A lone arginine stands among the lysines of the binding site on this target, the BRCT domain of poly [ADP-ribose] polymerase 1 from rice (Oryza sativa subsp. japonica). The binder is a 66-residue miniprotein that meets it with two helices. All structures and binding effects described here are computed, and none is measured.

Target sequence: SFLSEGLDKLRVSIVGQSKDVVDGWKQKLKDAGANFNATVTKDSSCLVLCSELESENAEVKKARRLKIPILREGYLGECIRKNRVLPFDLYKV

Starting binder sequence: MTIRERIAQLEKKIAALEKQIGILEMMSKMTISKKVKKAIDKGMEELDDQAAKLKEELDELEDKLQ

Predicted starting complex, target first:
Amino acid sequence: SFLSEGLDKLRVSIVGQSKDVVDGWKQKLKDAGANFNATVTKDSSCLVLCSELESENAEVKKARRLKIPILREGYLGECIRKNRVLPFDLYKV
Amino acid sequence: MTIRERIAQLEKKIAALEKQIGILEMMSKMTISKKVKKAIDKGMEELDDQAAKLKEELDELEDKLQ
């Protein structure tokens, strides 16, 4: 049996999407064994910013203060598809 | 108090905390003193923690409306 070793340590928050879309991601992350948090903390892996119009969002400002990576939309889908935590480089905003 | 009334209450409290954090962030950028800047930054961390607890509760309550 294959273990999902890379995703259990992934802790993410999402801004710039409707509640329905975020709820969809919460379920996908849960099914993949990853962790969703409503807010960024020092223990967060990343913040996914789904709209450039949200660059002044409080969570974005907090992530910058805490030096938490801010990533483009698409990162989560690829992590789930490959069943591991991908390097941030290609997704950094 | 209903779930919707509690949600509204939490939204108001979070907005007030975020306003306070914004003021502290501006003050931190304006200060030259490392000691004062560190104190302001610690204050922001405490307010961030308070807001985080409220945001997690808000998320839980919104899930209950589904």

Each design is compared with the template, the best binder up to that point, which at first is the starting sequence. Mutations are always in the binder.

Is A52N predicted to impair binding to the target? Ala52, in the binder's second helix, only grazes target Thr39 and Lys62.

Result: Yes, predicted binding is greatly impaired. The asparagine rests against target Thr39 and hydrogen-bonds to it and to Lys62. These contacts look favorable and do not explain the loss.

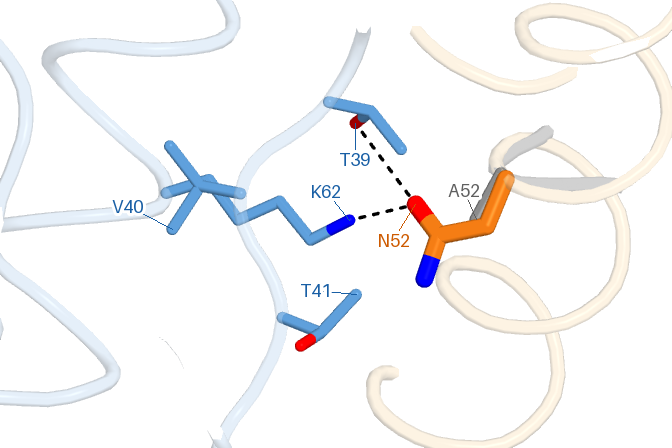
A52N, with the old side chain in gray, the new one in orange, and target Thr39, Val40, Thr41 and Lys62 in blue. Here and below, any dashes link polar atoms that lie close in one sampled model; the text counts only contacts that most of the models share.

What is the verdict on D59L? Binder Asp59, in the second helix, forms a salt bridge with target Lys26 and lies against Ala38 in a target loop.

Result: Strongly detrimental, by prediction. Leucine makes only faint contact with target Ala38 and has no charge to offer Lys26. Losing the salt bridge is the likely cost.

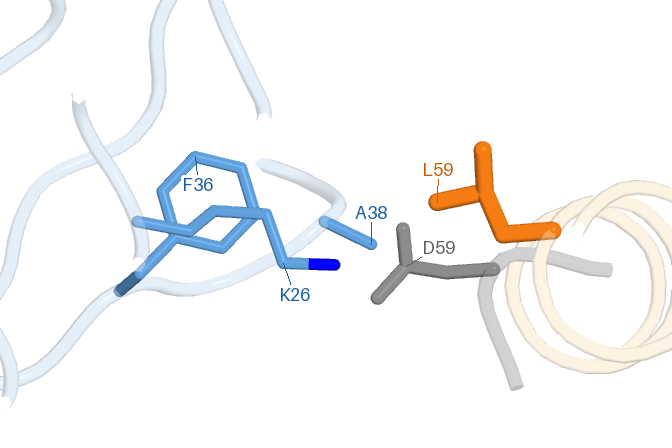
D59L beside target Lys26, Phe36 and Ala38.

Would the M44T variant be predicted to outcompete the template for the target? Met44, in the binder's second helix, leans on target Arg65.

Result: No, it is predicted to lose. Threonine still touches target Arg65, and a salt bridge appears between binder Glu45 and target Lys42. A short, branched side chain may cover the arginine less well than flexible methionine, and it is generally less at home in a helix.

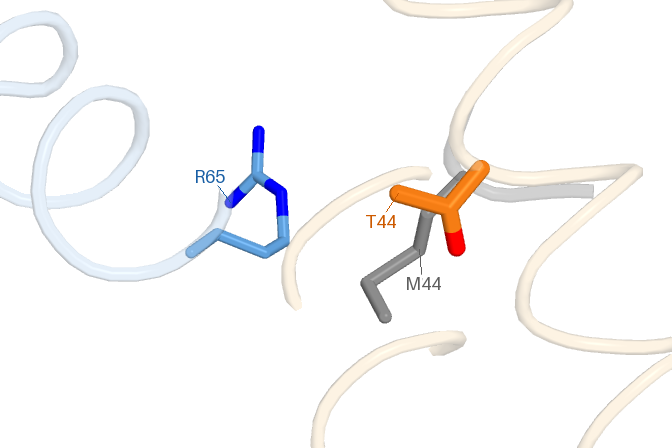
M44T next to target Arg65.

Might the A52D variant be expected to bind more poorly? It puts a negative charge where binder Ala52 brushes target Thr39 and Lys62.

Result: No; predicted binding is similar, and the template stays. Asp52 meets target Thr39 and forms a salt bridge with Lys62, but sits near the target's negative Glu59. Binder Glu56 and Asp59 also lose their contacts with target Ala38, and binder Asp63 its bridge to target Lys26. Gains and losses appear to cancel.

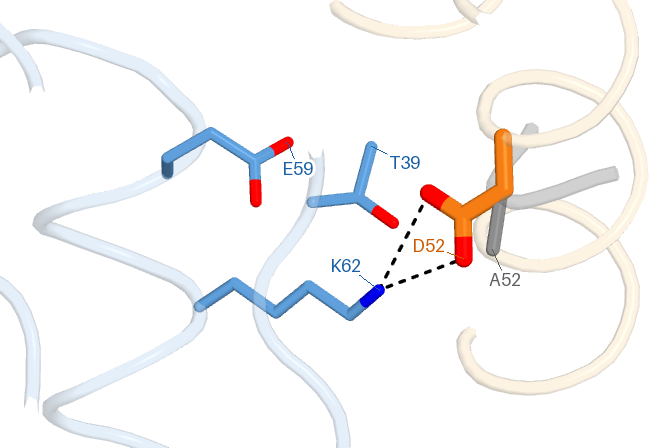
A52D among target Thr39, Glu59 and Lys62.

Does D48Y/K55Y impair predicted binding? In the binder's second helix, Asp48 lies against target Lys62 and pairs with Arg65, while binder Lys55 lies against target Thr39 and pairs with Glu59.

Result: Yes, modelled binding is severely impaired. The variant cannot be placed reliably on the target, so its contacts are unknown. Exchanging salt-bridging residues for bulky rings is a plausible cause, though this design cannot divide the blame between them.

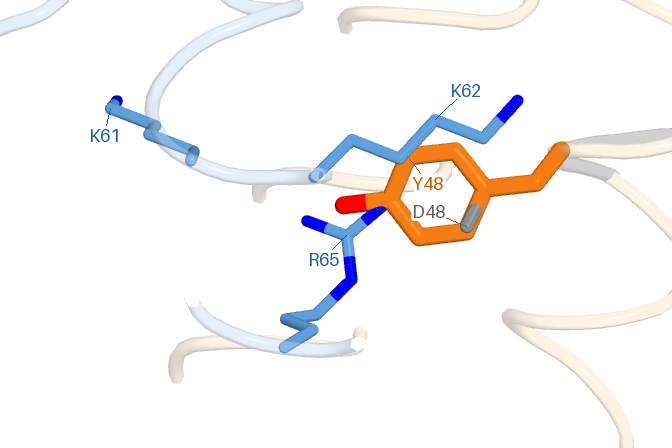
D48Y near target Lys61, Lys62 and Arg65, with the variant laid onto the template's pose.

What is the verdict on E18Y/A52D? Glu18, in the binder's first helix, rests on target Ala58, and binder Ala52 lightly touches target Thr39 and Lys62.

Result: Detrimental in the prediction. Tyr18 stays against target Ala58. Binder Asp52 behaves much as it does alone, with the same losses further along its helix, and adds a hydrogen bond to target Thr39. Since A52D alone is neutral, suspicion falls on E18Y, which adds bulk and removes a negative charge facing a largely positive site.

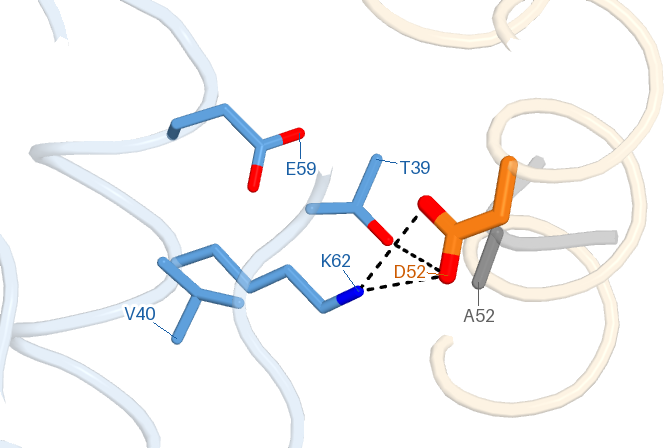
A52D in the E18Y/A52D design, with target Thr39, Val40, Glu59 and Lys62.

Would the E11K/A52D variant be expected to outcompete the template? Glu11, in the binder's first helix, has no lasting contact with the target, and binder Ala52 just reaches target Thr39 and Lys62.

Result: Plausibly not; they are predicted to be evenly matched, so the template is unchanged. Lys11 finds no partner. Asp52 again touches target Thr39 and pairs with Lys62, a gain perhaps offset by nearby target Glu59 and by binder Glu56 losing its hydrogen bond to target Ala38.

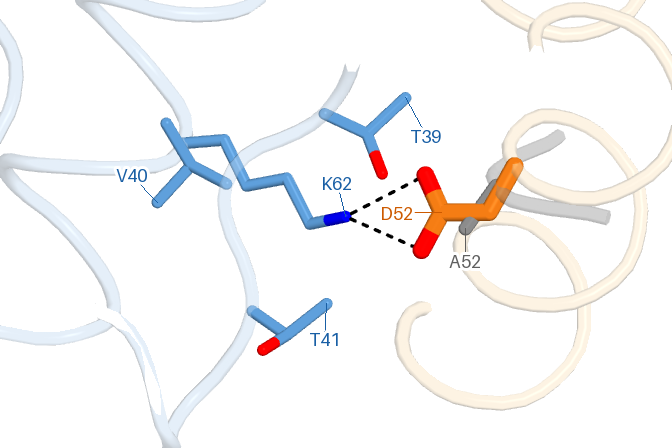
A52D in the E11K/A52D design, with target Thr39, Val40, Thr41 and Lys62.

Might the K55L variant be expected to bind more poorly? Binder Lys55 runs alongside target Thr39 and forms a salt bridge with target Glu59.

Result: Yes, far poorer binding is expected. No dependable arrangement of the complex emerges. Leucine can mimic the hydrocarbon stem of lysine but not its charged tip, which suggests that the pairing with target Glu59 helps hold the binder in place.

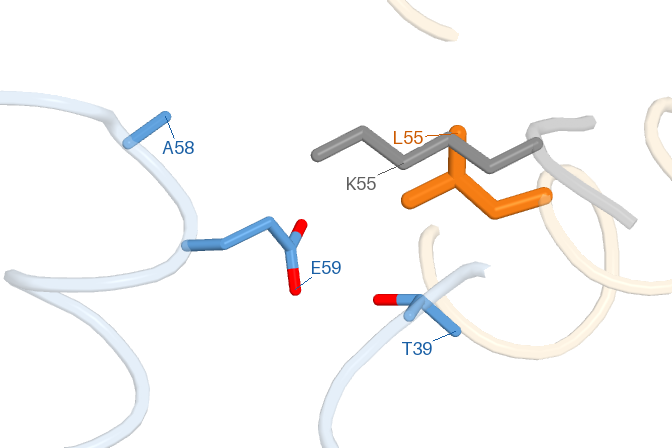
K55L with target Thr39, Ala58 and Glu59.

Does E18F/E56Q impair modelled binding? Binder Glu18 contacts target Ala58, and Glu56, in the binder's second helix, hydrogen-bonds to the backbone of target Ala38.

Result: Yes, computed binding is much weaker. The binder's position is too uncertain for new contacts to be read. Both mutations remove a negative charge, which may reduce attraction to this lysine-rich surface, but their separate effects cannot be told from this design.

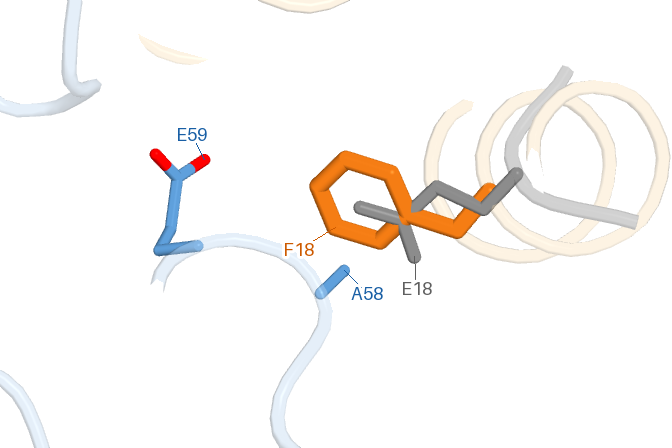
E18F in the E18F/E56Q design, near target Ala58 and Glu59.

What is the verdict on K53P? Lys53 sits in the binder's second helix and makes no consistent contact with the target.

Result: Beneficial, by prediction, and K53P enters the template. Proline does not engage the target either, so contacts do not explain the gain. It usually disturbs a helix, and here it might adjust the helix's shape. Removing a positive charge might also help.

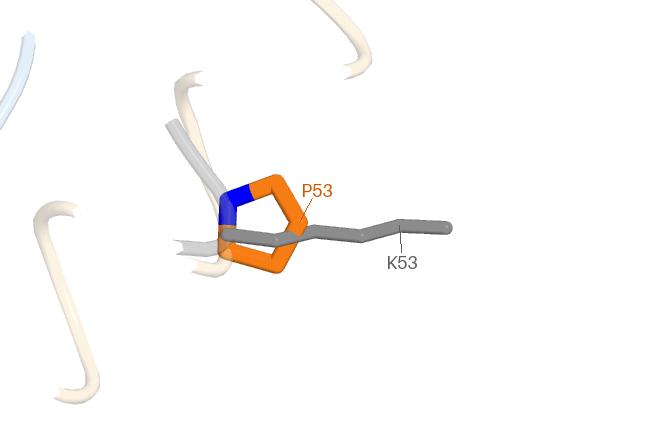
K53P, with no target residue close enough to be drawn.

Would the G22D variant be expected to outcompete the template, which now carries K53P? Gly22, in the binder's first helix, has no side chain and no regular partner on the target.

Result: Yes, it is predicted to, and G22D is carried forward. Asp22 forms a salt bridge with target Lys61. The gain probably comes from giving this lysine an oppositely charged partner, and replacing flexible glycine may also steady the helix.

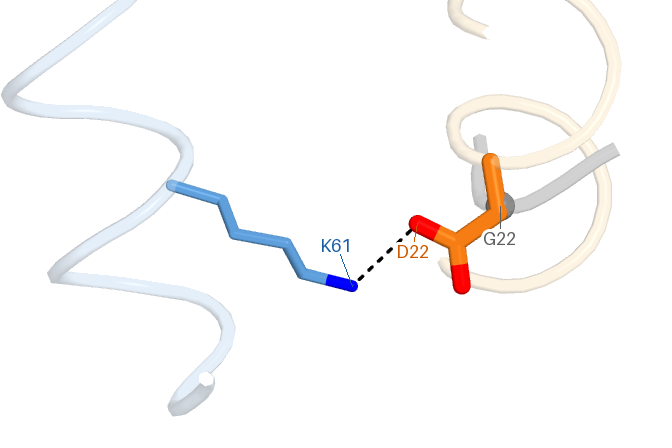
G22D opposite target Lys61.

Might the K53P/G22D template be predicted to bind more poorly with E11K/A52D added? Here binder Glu11 remains out of regular contact, and binder Ala52 only skims target Thr39.

Result: No; better binding is expected, and both mutations join the template. Lys11 still has no partner, while Asp52 settles against target Thr39 and pairs with Lys62. Binder Glu18 now lies near target Glu59, and binder Lys55 near target Lys62, in each case a meeting of like charges.

The same pair is neutral on the starting sequence. This time binder Glu56 keeps its backbone hydrogen bond and Asp52 avoids target Glu59, which may let the new bridge pay off. Neither mutation is tested alone on this template, so the credit belongs to the pair.

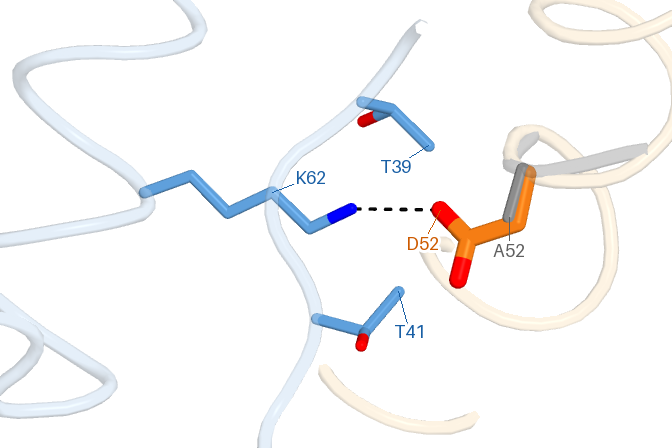
A52D, made together with E11K, beside target Thr39, Thr41 and Lys62.

Is D59W expected to impair binding? In the updated template, binder Asp59 still pairs with target Lys26 and touches Ala38.

Result: Yes, predicted binding falls sharply. Tryptophan spreads over target Lys19, Val22, Phe36 and Ala38, but the salt bridge is gone and binder Glu56 loses its hold on target Ala38. With leucine also faring badly, this position seems to need its charge more than extra nonpolar contact.

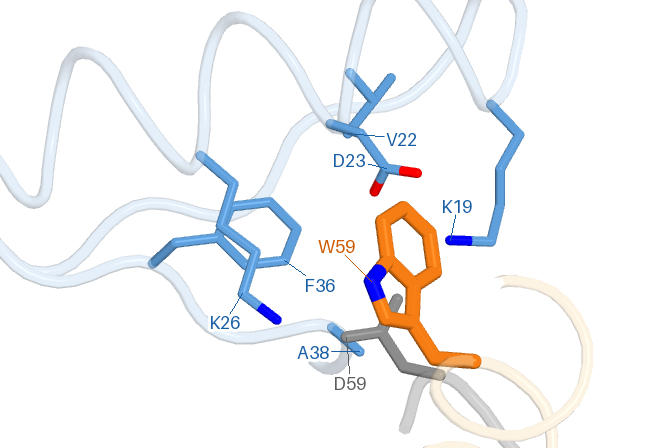
D59W amid target Lys19, Val22, Asp23, Lys26, Phe36 and Ala38.

What is the verdict on E56Q alone? Binder Glu56 sits against target Ala38 and hydrogen-bonds to its backbone.

Result: Neutral in the prediction, and it is not kept. Glutamine hardly reaches target Ala38, so the hydrogen bond appears dispensable here. This hints that E18F is the more damaging part of E18F/E56Q, although the templates differ.

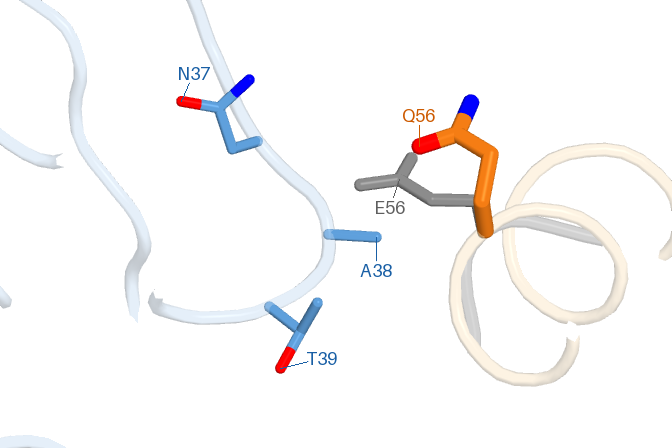
E56Q alongside target Asn37, Ala38 and Thr39.

Would the D52E/D63S variant be predicted to outcompete the template? Binder Asp52 touches target Thr39 and pairs with Lys62. Asp63, near the end of the binder's second helix, bridges to target Lys19 and Lys26 but lies close to the target's negative Asp23.

Result: Plausibly not; the modelled binding is about equal, and the template stands. Glu52 preserves the aspartate's contacts, and Ser63 hydrogen-bonds to target Lys19, Asp23 and Lys26. Binder Asp59 gains a backbone hydrogen bond with target Lys19 but nears Asp23, while binder Lys55 no longer crowds target Lys62. Hydrogen bonds may compensate for the lost salt bridges, or the two mutations may offset each other.

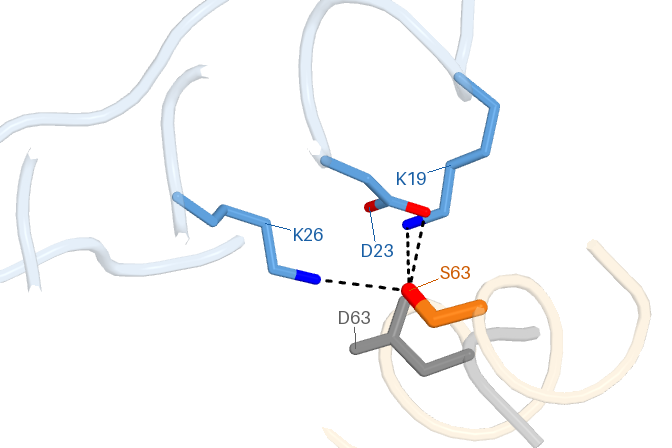
D63S in the D52E/D63S design, with target Lys19, Asp23 and Lys26.

Might the D48S/E56M variant be predicted to bind more poorly? Binder Asp48 lies along target Lys62 and pairs with Arg65, and binder Glu56 holds the backbone of target Ala38.

Result: Yes, poorer binding is expected. Ser48 scarcely reaches target Lys62, and Met56 rests on target Thr39 instead of Ala38. Because binder position 56 tolerates glutamine, the lost bridge to target Arg65 is the likelier cause, though methionine may contribute.

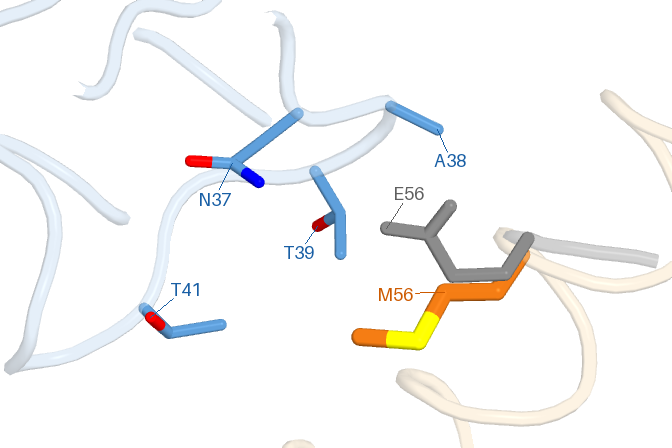
E56M in the D48S/E56M design, with target Asn37, Ala38, Thr39 and Thr41.

Does K55W impair predicted binding? Binder Lys55 contacts target Thr39 and pairs with target Glu59, while lying near the target's positive Lys62.

Result: Yes, computed binding is impaired. Tryptophan keeps the contact with target Thr39 but gives up the salt bridge, and binder Glu56 comes away from target Ala38. Relief from the neighboring positive charge apparently does not cover these losses.

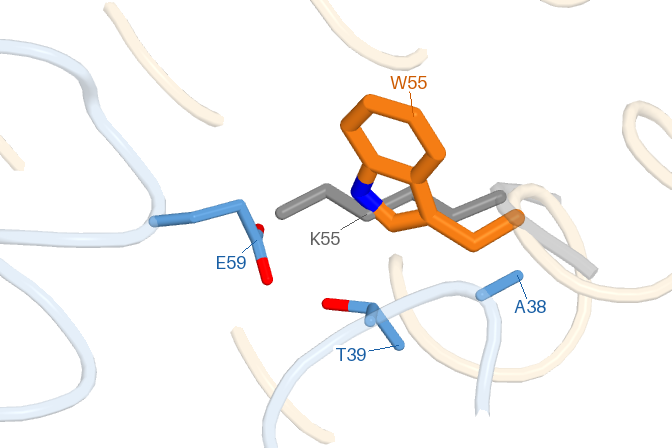
K55W beside target Ala38, Thr39 and Glu59.

What is the verdict on D48Y alone? Binder Asp48 sits against target Lys62 and forms a salt bridge with Arg65.

Result: Strongly detrimental, by prediction. Tyrosine still meets target Lys62 and hydrogen-bonds to Arg65. Binder Glu56 gains hydrogen bonds to target Thr39 and binder Lys55 moves clear of target Lys62, but binder Asp52 approaches target Glu59. A neutral hydroxyl is probably a poor substitute for a carboxylate opposite arginine, and the large ring may shift neighboring contacts.

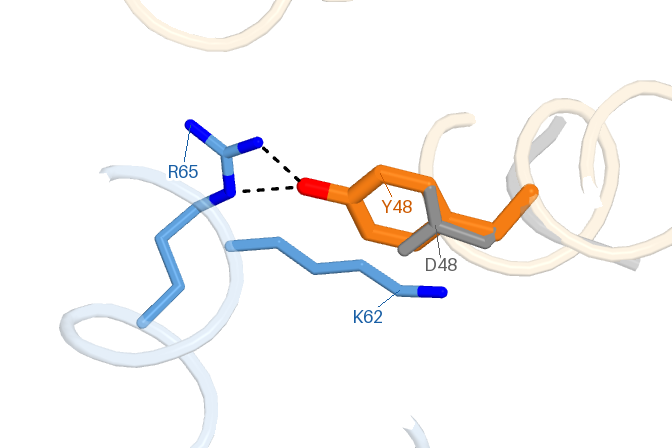
D48Y with target Lys62 and Arg65.

The best design overall carries E11K/G22D/A52D/K53P. It is predicted to bind far better than the starting binder, and its interface is modelled with confidence.

Its sequence: MTIRERIAQLKKKIAALEKQIDILEMMSKMTISKKVKKAIDKGMEELDDQADPLKEELDELEDKLQ

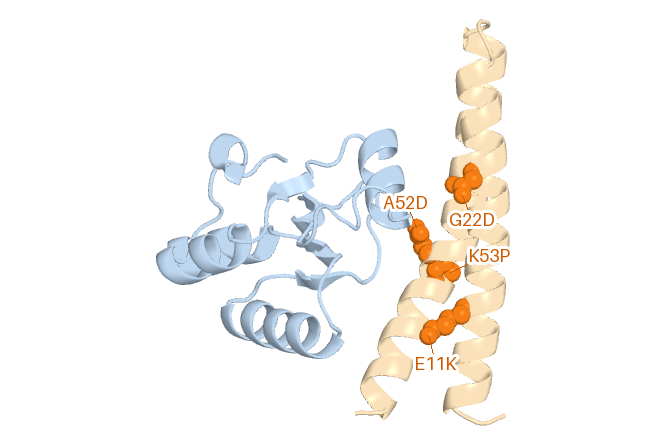
The whole final complex, with the target in pale blue, the binder in pale orange, and side chains that differ from the start as orange spheres.

What does this target want from a binder? The predictions favor acidic side chains placed opposite its lysines and arginine. On the binder's second helix, the clearest cases are Asp48, facing target Arg65, and Asp59, facing target Lys26. Between them the favored charge is reversed, with binder Lys55 meeting target Glu59. On the first helix, binder Asp22 extends the interface to target Lys61. An acid at binder position 52 can pair with target Lys62, though a gain appears only together with E11K on the K53P/G22D template.

Elsewhere in the binder, the predictions prefer methionine to threonine at 44 and, for unclear reasons, proline to lysine at 53. They tolerate glutamine at 56, and serine at 63 alongside D52E. They disfavor asparagine at 52 and probably aromatic rings at 18. Above all, they argue against trading the salt bridges at 48, 55 and 59 for nonpolar or aromatic side chains, even when the replacement touches more of the target.